# Designing a minibinder for ribonuclease VapC

The target is bacterial ribonuclease VapC.

Target sequence: MTVVVDASVLAAAVADLGTDGAWSEAAIAEATREGRALAGPQIALAEASNVLRRLELAERLETSEVNLARRDLLTLDIEPFPFEPLADRVWELRHNLSIYDGWYVALAEALSCPLLTLDRRLARAPGPACRIITPPGPETSAPSRVHSEVPHDANS

Starting binder sequence: SREAMKARVEEAEEHALELIKQHRANLAKAEAEIKAGGATPEEERDIKGLKEFLDDFERKLKNHELTFKQILMHLVNAAGMLLKIEGYAKAK

Here is the predicted structure of the unmutated complex.
């Protein structure tokens, strides 16, 4: 029915941010193909806009790139939801989540739907009762093998 | 398309009816705990309010009176009302 999308995924989906951007774009496209409506707190687009602003200030995006990403962001059809019905649940989560993260989680719980986020720490946090979907981790580097001695072409 | 939107609304109606059943069960559990601890007038008023909200919501779902957006907002409001009442039960 729905999927809740946080500001990290929204910003990454509209800005060319490598593998996180590719994942975010694909996750939104898949949810749309499944007939799921995109949902978020009513501030979700403002928060995603601020992510884009910070990327420009950090010189990770040029101004022309940021302006295109912002245009694309504002065309996304995100169903907005107010804070007040969720305020008590957000408050319950406050010891493990920021108020803003708790708002996304509480909304996903109320709609009985997943939350898409790039924040793996949120996915591991105690408290949430919704499914939280993140990109696959980087391959767990086996290795802090300071000195690799194993031949490269060995079967593994 | 109009057919895709009808299917989306129908799916949301079915989902919402199932959640109403779950919310009624959770409300009944919370109500029993509140009454065992001595319900205040405020607590009784809020319990009655959620029962009436769920009855009205179910009636509107079965009569196809709600848009997709209205169904979602009712789900969020019902969850919020239940959370408040469950908080009363924990305090007992």
């Amino acid at each position: 029915m729905t999927v809740v999308v946080d500001a990290s995924v929204l910003a990454a989906a509209v800005a060319d941010l490598g593998t996180d951007g590719a994942w975010s774009e694909a996750a939104i496209a898949e949810a749309t193909r499944e007939g799921r409506a995109l949902a978020g707190p009513q501030i979700a687009l403002a928060e995603a806009s601020n992510v884009l602003r910070r990327l420009e200030l950090a010189e990770r995006l040029e101004t022309s790139e940021v302006n295109l990403a912002r245009r694309d962001l504002l065309t996304l059809d995100i169903e907005p939801f107010p804070f007040e019905p969720l305020a008590d649940r957000v408050w319950e989560l406050r010891h493990n989540l920021s108020i803003y993260d708790g708002w996304y989680v509480a909304l996903a719980e109320a709609l009985s739907c997943p939350l898409l986020t790039l924040d793996r720490r949120l996915a591991r946090a105690p408290g949430p009762a919704c499914r939280i979907i993140t990109p696959p981790g980087p391959e767990t580097s086996a290795p802090s093998r300071v000195h690799s001695e194993v031949p490269h072409d060995a079967n593994s | 398309s109009r057919e895709a939107m009808k299917a989306r609304v129908e799916e949301a109606e079915e989902h919402a009816l199932e959640l109403i059943k779950q919310h009624r069960a959770n409300l009944a559990k919370a109500e029993a705990e509140i009454k065992a601890g001595g319900a205040t007038p405020e607590e009784e008023r809020d319990i009655k309010g959620l029962k009436e909200f769920l009855d009205d919501f179910e009636r509107k779902l079965k009569n196809h009176e709600l848009t997709f957006k209205q169904i979602l907002m009712h789900l969020v409001n019902a969850a919020g009302m239940l959370l408040k009442i469950e908080g009363y039960a924990k305090a007992k």

All structures and effects on binding described here are computed by a model rather than measured.

## Binder helix 3 and its surroundings

How does the starting design, our first baseline, respond to R8A, L72F, L75Y and A79S?

Result: The candidate underperforms heavily in silico. In the baseline, binder Arg8 hydrogen-bonds to the backbone of target Gly35, while Leu72, Leu75 and Ala79 on helix 3 cover a largely nonpolar target surface including Phe81, Ala110 and Leu111. Bulky rings may crowd that surface, but the candidate cannot be placed reliably on the target, so its contacts are unknown.

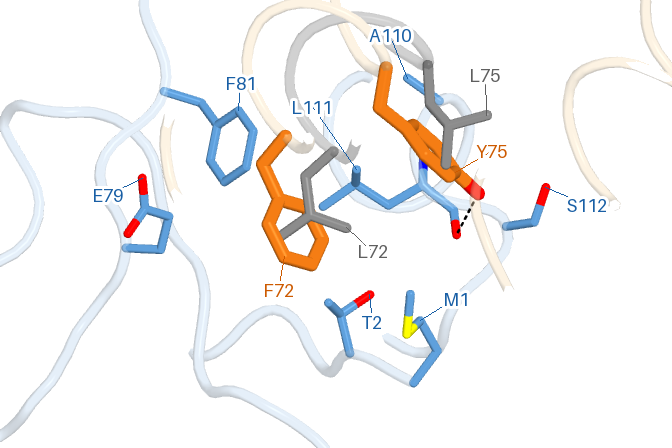
Binder mutations L72F and L75Y near target Phe81 and Leu111, with old side chains in gray, new ones in orange and target residues in blue. In every panel, a dashed line is a polar contact in that particular model; the description keeps to bonds found in a majority of the models.

What follows from M5T, L83F and A91K?

Result: This candidate comes out far ahead in the prediction and becomes the baseline. Binder positions 5 and 91 make no lasting target contact before or after. Phe83, on helix 3, rests against target Arg89 as leucine did, and binder Lys90 now sits near that arginine despite their like charges. A flat ring may suit arginine's long side chain and planar tip, although no candidate isolates this mutation.

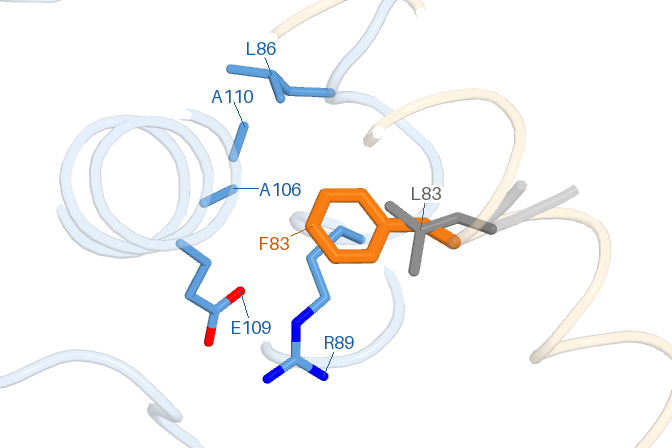
Binder mutation L83F beside target Leu86, Arg89 and Ala110.

How do R8F, F68Y and L72I fare on this new baseline?

Result: They fall far behind in the prediction. Binder Phe8 cannot make arginine's hydrogen bond to target Gly35. On helix 3, Tyr68 keeps target Ala37 but loses Met1, and Ile72 gives up target Met1, Thr2 and Leu111 while keeping Phe81 and adding Glu79. Isoleucine is about as hydrophobic as leucine, so shape may matter here.

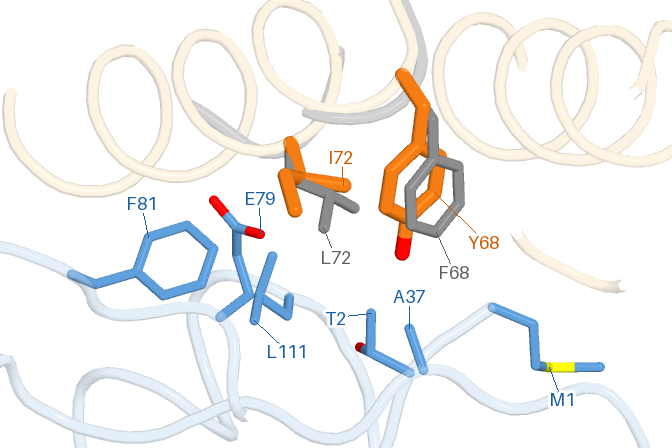
Binder mutations L72I and F68Y among target Met1, Ala37, Glu79 and Phe81.

## Around target Met1 and Glu79

What is the effect of A4Y, R8E, H15F and L75M?

Result: The candidate outperforms the baseline in silico, and all four mutations carry forward. Binder Tyr4, in the N-terminal loop, lies against target Ala37 and Glu79 and hydrogen-bonds to the latter, where alanine had no stable contact. Phe15, on helix 1, keeps histidine's contact with target Met1 and adds Ser112, which binder Leu19 releases. Binder position 75 shifts from target Met1 to Leu111, while Glu8 loses the bond to target Gly35 and the contact with Ala37. The new aromatic contacts plausibly outweigh these losses.

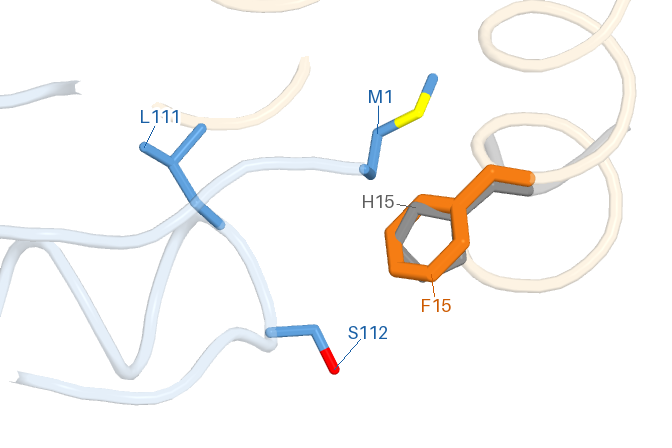
Binder mutation H15F with target Met1, Leu111 and Ser112.

Where do E11W, A79V and K90H leave the design?

Result: Far behind in the prediction. Binder Trp11 keeps target Met1 and adds Arg36, but His90 loses lysine's salt bridge to target Glu92, along with its proximity to Arg89. Val79 still meets target Ala110, whereas binder Phe83, which reaches that alanine in the current baseline, no longer does. The lost salt bridge and crowding by the branched valine are both possible causes.

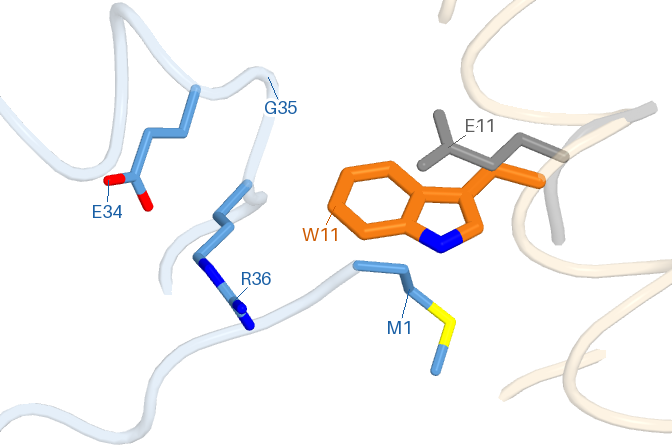
Binder mutation E11W near target Met1 and Arg36.

What happens with E33K, R59K and K69S?

Result: The candidate runs about level in silico, and the baseline stays. Binder positions 33 and 59 have no persistent target contact in either form. Ser69 hydrogen-bonds to target Glu79, against which lysine rested, suggesting that either polar side chain serves.

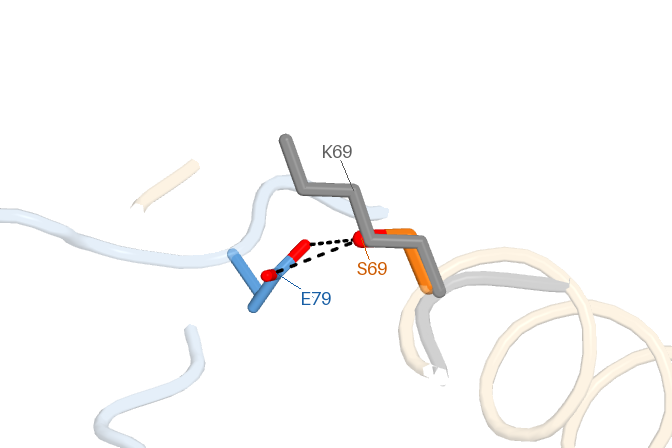
Binder mutation K69S beside target Glu79.

How does a candidate with E11M, F15L and K90N compare?

Result: It underperforms in silico. Binder Met11 preserves the contact with target Met1, but Leu15 only grazes target Met1 and Leu111, where phenylalanine covered Met1 and Ser112. Neutral Asn90 forfeits the salt bridge to target Glu92, and binder Phe83 again leaves target Ala110. That last change occurs without A79V, so it need not reflect crowding by valine.

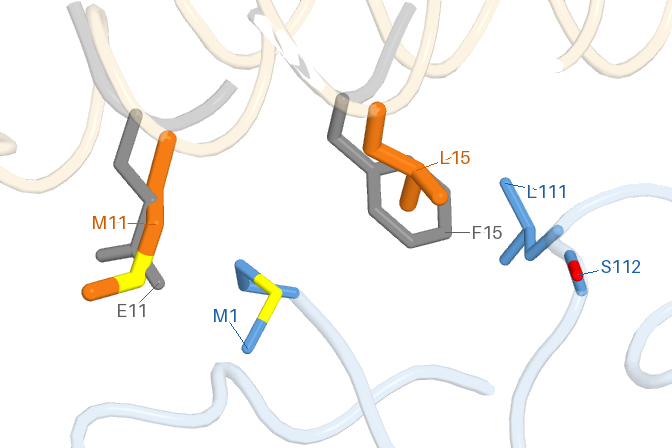
Binder mutations F15L and E11M with target Met1, Leu111 and Ser112.

## Target Phe81, Leu111 and the neighboring surface

What do R2Q, L72G and F83M do?

Result: They put the candidate far behind in the prediction. Binder Gln2 still rests on target Asp77. Gly72, lacking a side chain, cannot fill the space leucine occupied against target Thr2, Phe81 and Leu111, and may also loosen the helix. Met83 keeps target Arg89 but exchanges Ala110 for Asp88 and Glu92. Reduced nonpolar packing is a likely cost.

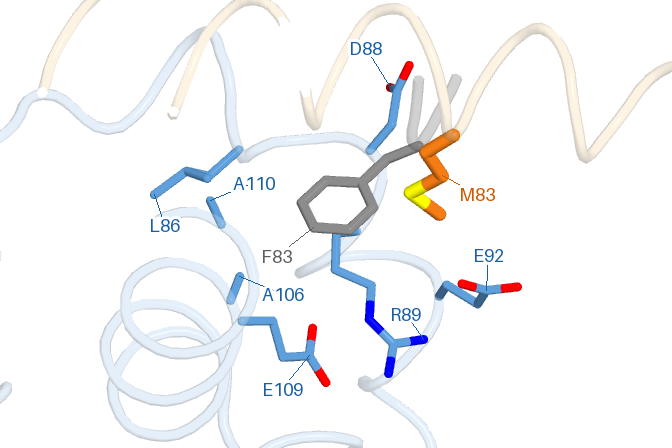
Binder mutation F83M near target Asp88, Arg89, Glu92 and Ala110.

How does the prediction respond to E8Y, F15L, F68I and V76F?

Result: The candidate underperforms by a wide margin in silico. Binder Tyr8 gains hydrogen bonds to target Thr2, but Leu15 loses target Ser112 and Ile68 loses target Met1 and Ala37. Binder Val76 sat among target Phe81, Pro85, Leu86 and Leu111; phenylalanine adds Pro82 and Leu107 but drops Leu111. Meanwhile, binder Leu72 leaves target Phe81, and Tyr4 leaves target Glu79. The larger residue at 76 may gain contacts at its neighbors' expense.

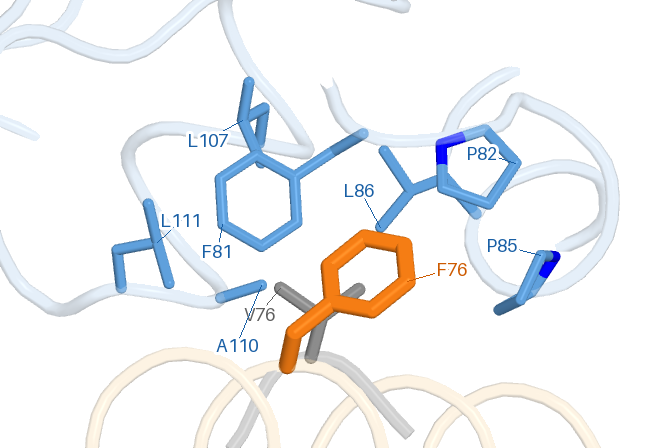
Binder mutation V76F among target Phe81, Pro82, Pro85, Leu86 and Leu107.

What comes of R2Q, Y4K and L72H?

Result: This combination comes out behind in the prediction. Binder Gln2 only brushes target Asp77, and Lys4 loses tyrosine's packing and hydrogen bond with target Glu79, although binder Lys69 gains a salt bridge there. His72 touches the same target residues as leucine. The cost may lie in the loop's lost contacts, in placing a polar ring on a nonpolar patch, or in both.

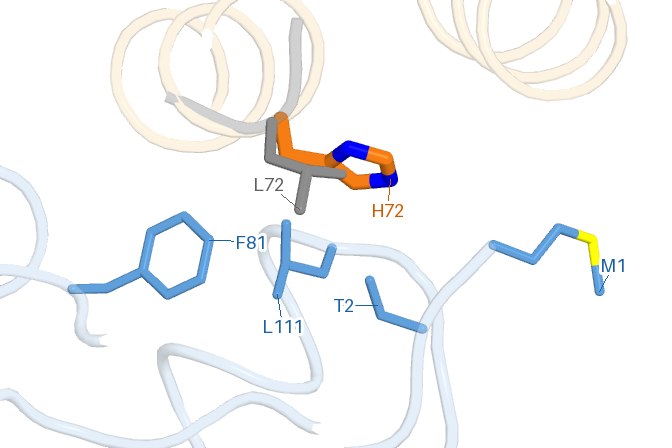
Binder mutation L72H with target Thr2, Phe81 and Leu111.

How do F68A, V76Y, F83R and K84R perform together?

Result: They underperform severely in silico. Binder Ala68 no longer reaches target Met1 or Ala37. Tyr76 hydrogen-bonds to the backbone of target Pro82, but binder Leu72 loses target Thr2 and Leu111, again suggesting displacement by a large neighbor. Arg83 forms a salt bridge with target Glu109, yet loses Ala110 and brings positive charge against target Arg89. Binder position 84 stays at the fringe of target Asp88.

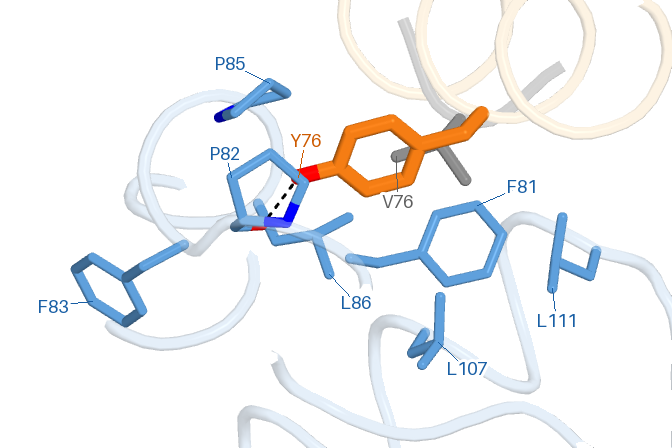
Binder mutation V76Y near target Phe81, Pro82, Pro85 and Leu107.

What is predicted for F68V, L72M, M75V and A79L?

Result: The candidate lands far behind in the prediction. Binder Val68 loses its hold on the target, while Met72 drops target Thr2 and spreads onto Met1, Ala37 and Glu79. Val75 and Leu79 keep their respective target partners, Leu111 and Ala110, but binder Phe83 loses Ala110 and Tyr4 stops packing against target Glu79. Every mutation preserves nonpolar character, which points to fit as the problem.

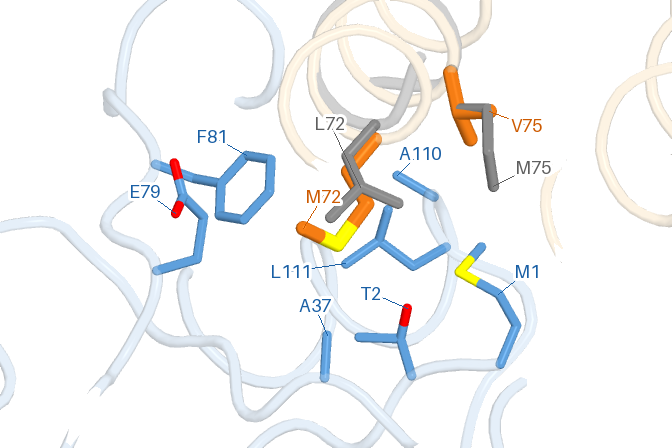
Binder mutations L72M and M75V among target Met1, Ala37, Phe81 and Leu111.

Where does a candidate carrying E11Q, A12L, F15I and L72V stand?

Result: It greatly underperforms in silico. In the baseline, binder positions 11, 12 and 15 all lie against target Met1. Gln11 and Leu12 now merely skim it, and Ile15 keeps it but loses target Ser112. The shorter Val72 retains target Phe81 and Leu111 without reaching Thr2. Looser packing around the target's N-terminus is a reasonable explanation.

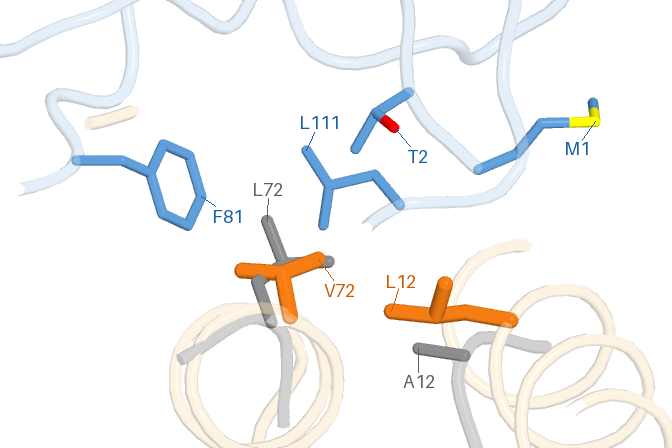
Binder mutations L72V and A12L with target Met1, Thr2, Phe81 and Leu111.

## Around target Pro85 and Asp88

What changes with V76Y, N77Y and F83W?

Result: The prediction puts this candidate far behind. Binder Tyr76 again bonds to the backbone of target Pro82, Tyr77 settles on target Pro85, and Trp83 adds target Leu86, Ala106 and Glu109. However, packing is lost between binder Leu72 and target Leu111, binder Met73 and target Pro82, and binder Tyr4 and target Glu79. The large rings may prop the rest of the interface apart.

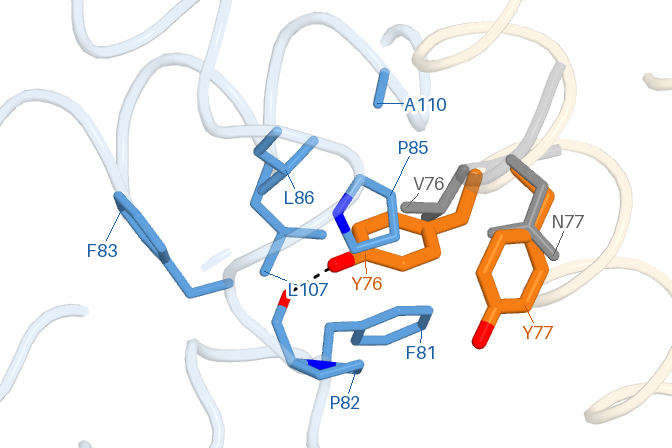
Binder mutations V76Y and N77Y beside target Pro82, Pro85 and Leu86.

How does the design take R2V, F15L, L72P and K84R?

Result: It underperforms sharply in silico. Binder Arg84 and Lys69 gain salt bridges to target Asp88 and Glu79, respectively. However, binder Val2 and Leu15 make only glancing contacts, Tyr4 loses target Ala37 and Glu79, and Pro72 trades target Leu111 for Met1. Proline lacks the backbone hydrogen-bond donor that a helix uses, so it may distort helix 3.

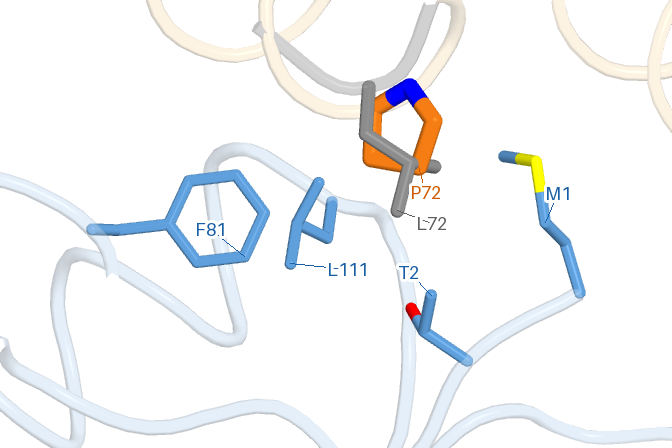
Binder mutation L72P near target Met1, Thr2, Phe81 and Leu111.

What is the outcome of F15L, F68S, L72H and K84R?

Result: The candidate comes out far behind in the prediction. Binder His72 adds a hydrogen bond to target Glu79, and Arg84 again pairs with target Asp88. Yet Ser68 disengages from target Met1 and Ala37, binder Leu15 hardly reaches Met1, and binder Ala12 loses it. New polar contacts apparently do not compensate for uncovering this nonpolar region.

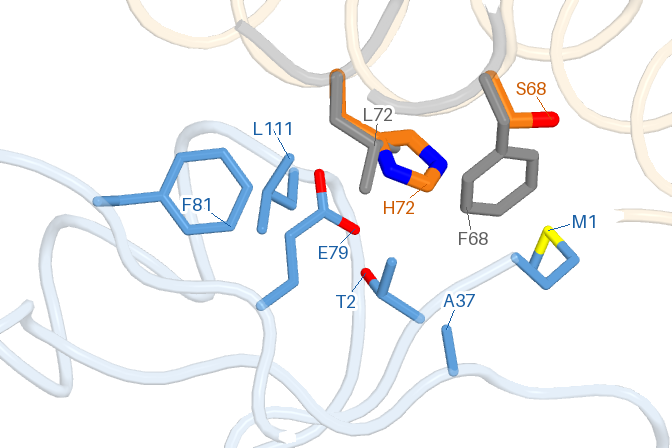
Binder mutations L72H and F68S among target Met1, Ala37, Glu79 and Phe81.

## The whole interface

The best design combines M5T, L83F and A91K with A4Y, R8E, H15F and L75M. It far outperforms the start in silico, and its interface is predicted with confidence.

Final binder sequence: SREYTKAEVEEAEEFALELIKQHRANLAKAEAEIKAGGATPEEERDIKGLKEFLDDFERKLKNHELTFKQILMHMVNAAGMLFKIEGYAKKK

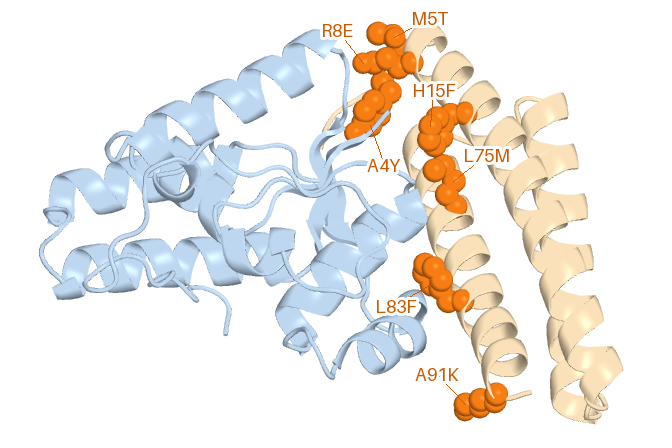
The final complex, with the target in pale blue, the binder in pale orange and side chains that differ from the start as orange spheres.

The predictions favor a closely fitted nonpolar face on binder helix 3: Phe68 against target Met1 and Ala37, Leu72 and a compact Val76 against target Phe81 and Leu111, and a small Ala79 against target Ala110, with binder Met73 and Met75 alongside. Around this core they favor aromatic binder residues: Tyr4 at target Ala37 and Glu79, Phe15 at target Met1 and Ser112, and Phe83 at target Arg89 and Ala110. Binder Glu11 and Ala12 help cover target Met1, Lys90 supplies a salt bridge to target Glu92, and position 69 appears to accept lysine or serine.

Because the mutations came in groups, each preference is an inference. On that basis, the predictions argue against replacing binder Phe68 or Leu72, putting large rings at 76, swapping Phe15 for an aliphatic residue, or gaining hydrogen bonds and salt bridges at the expense of existing nonpolar packing.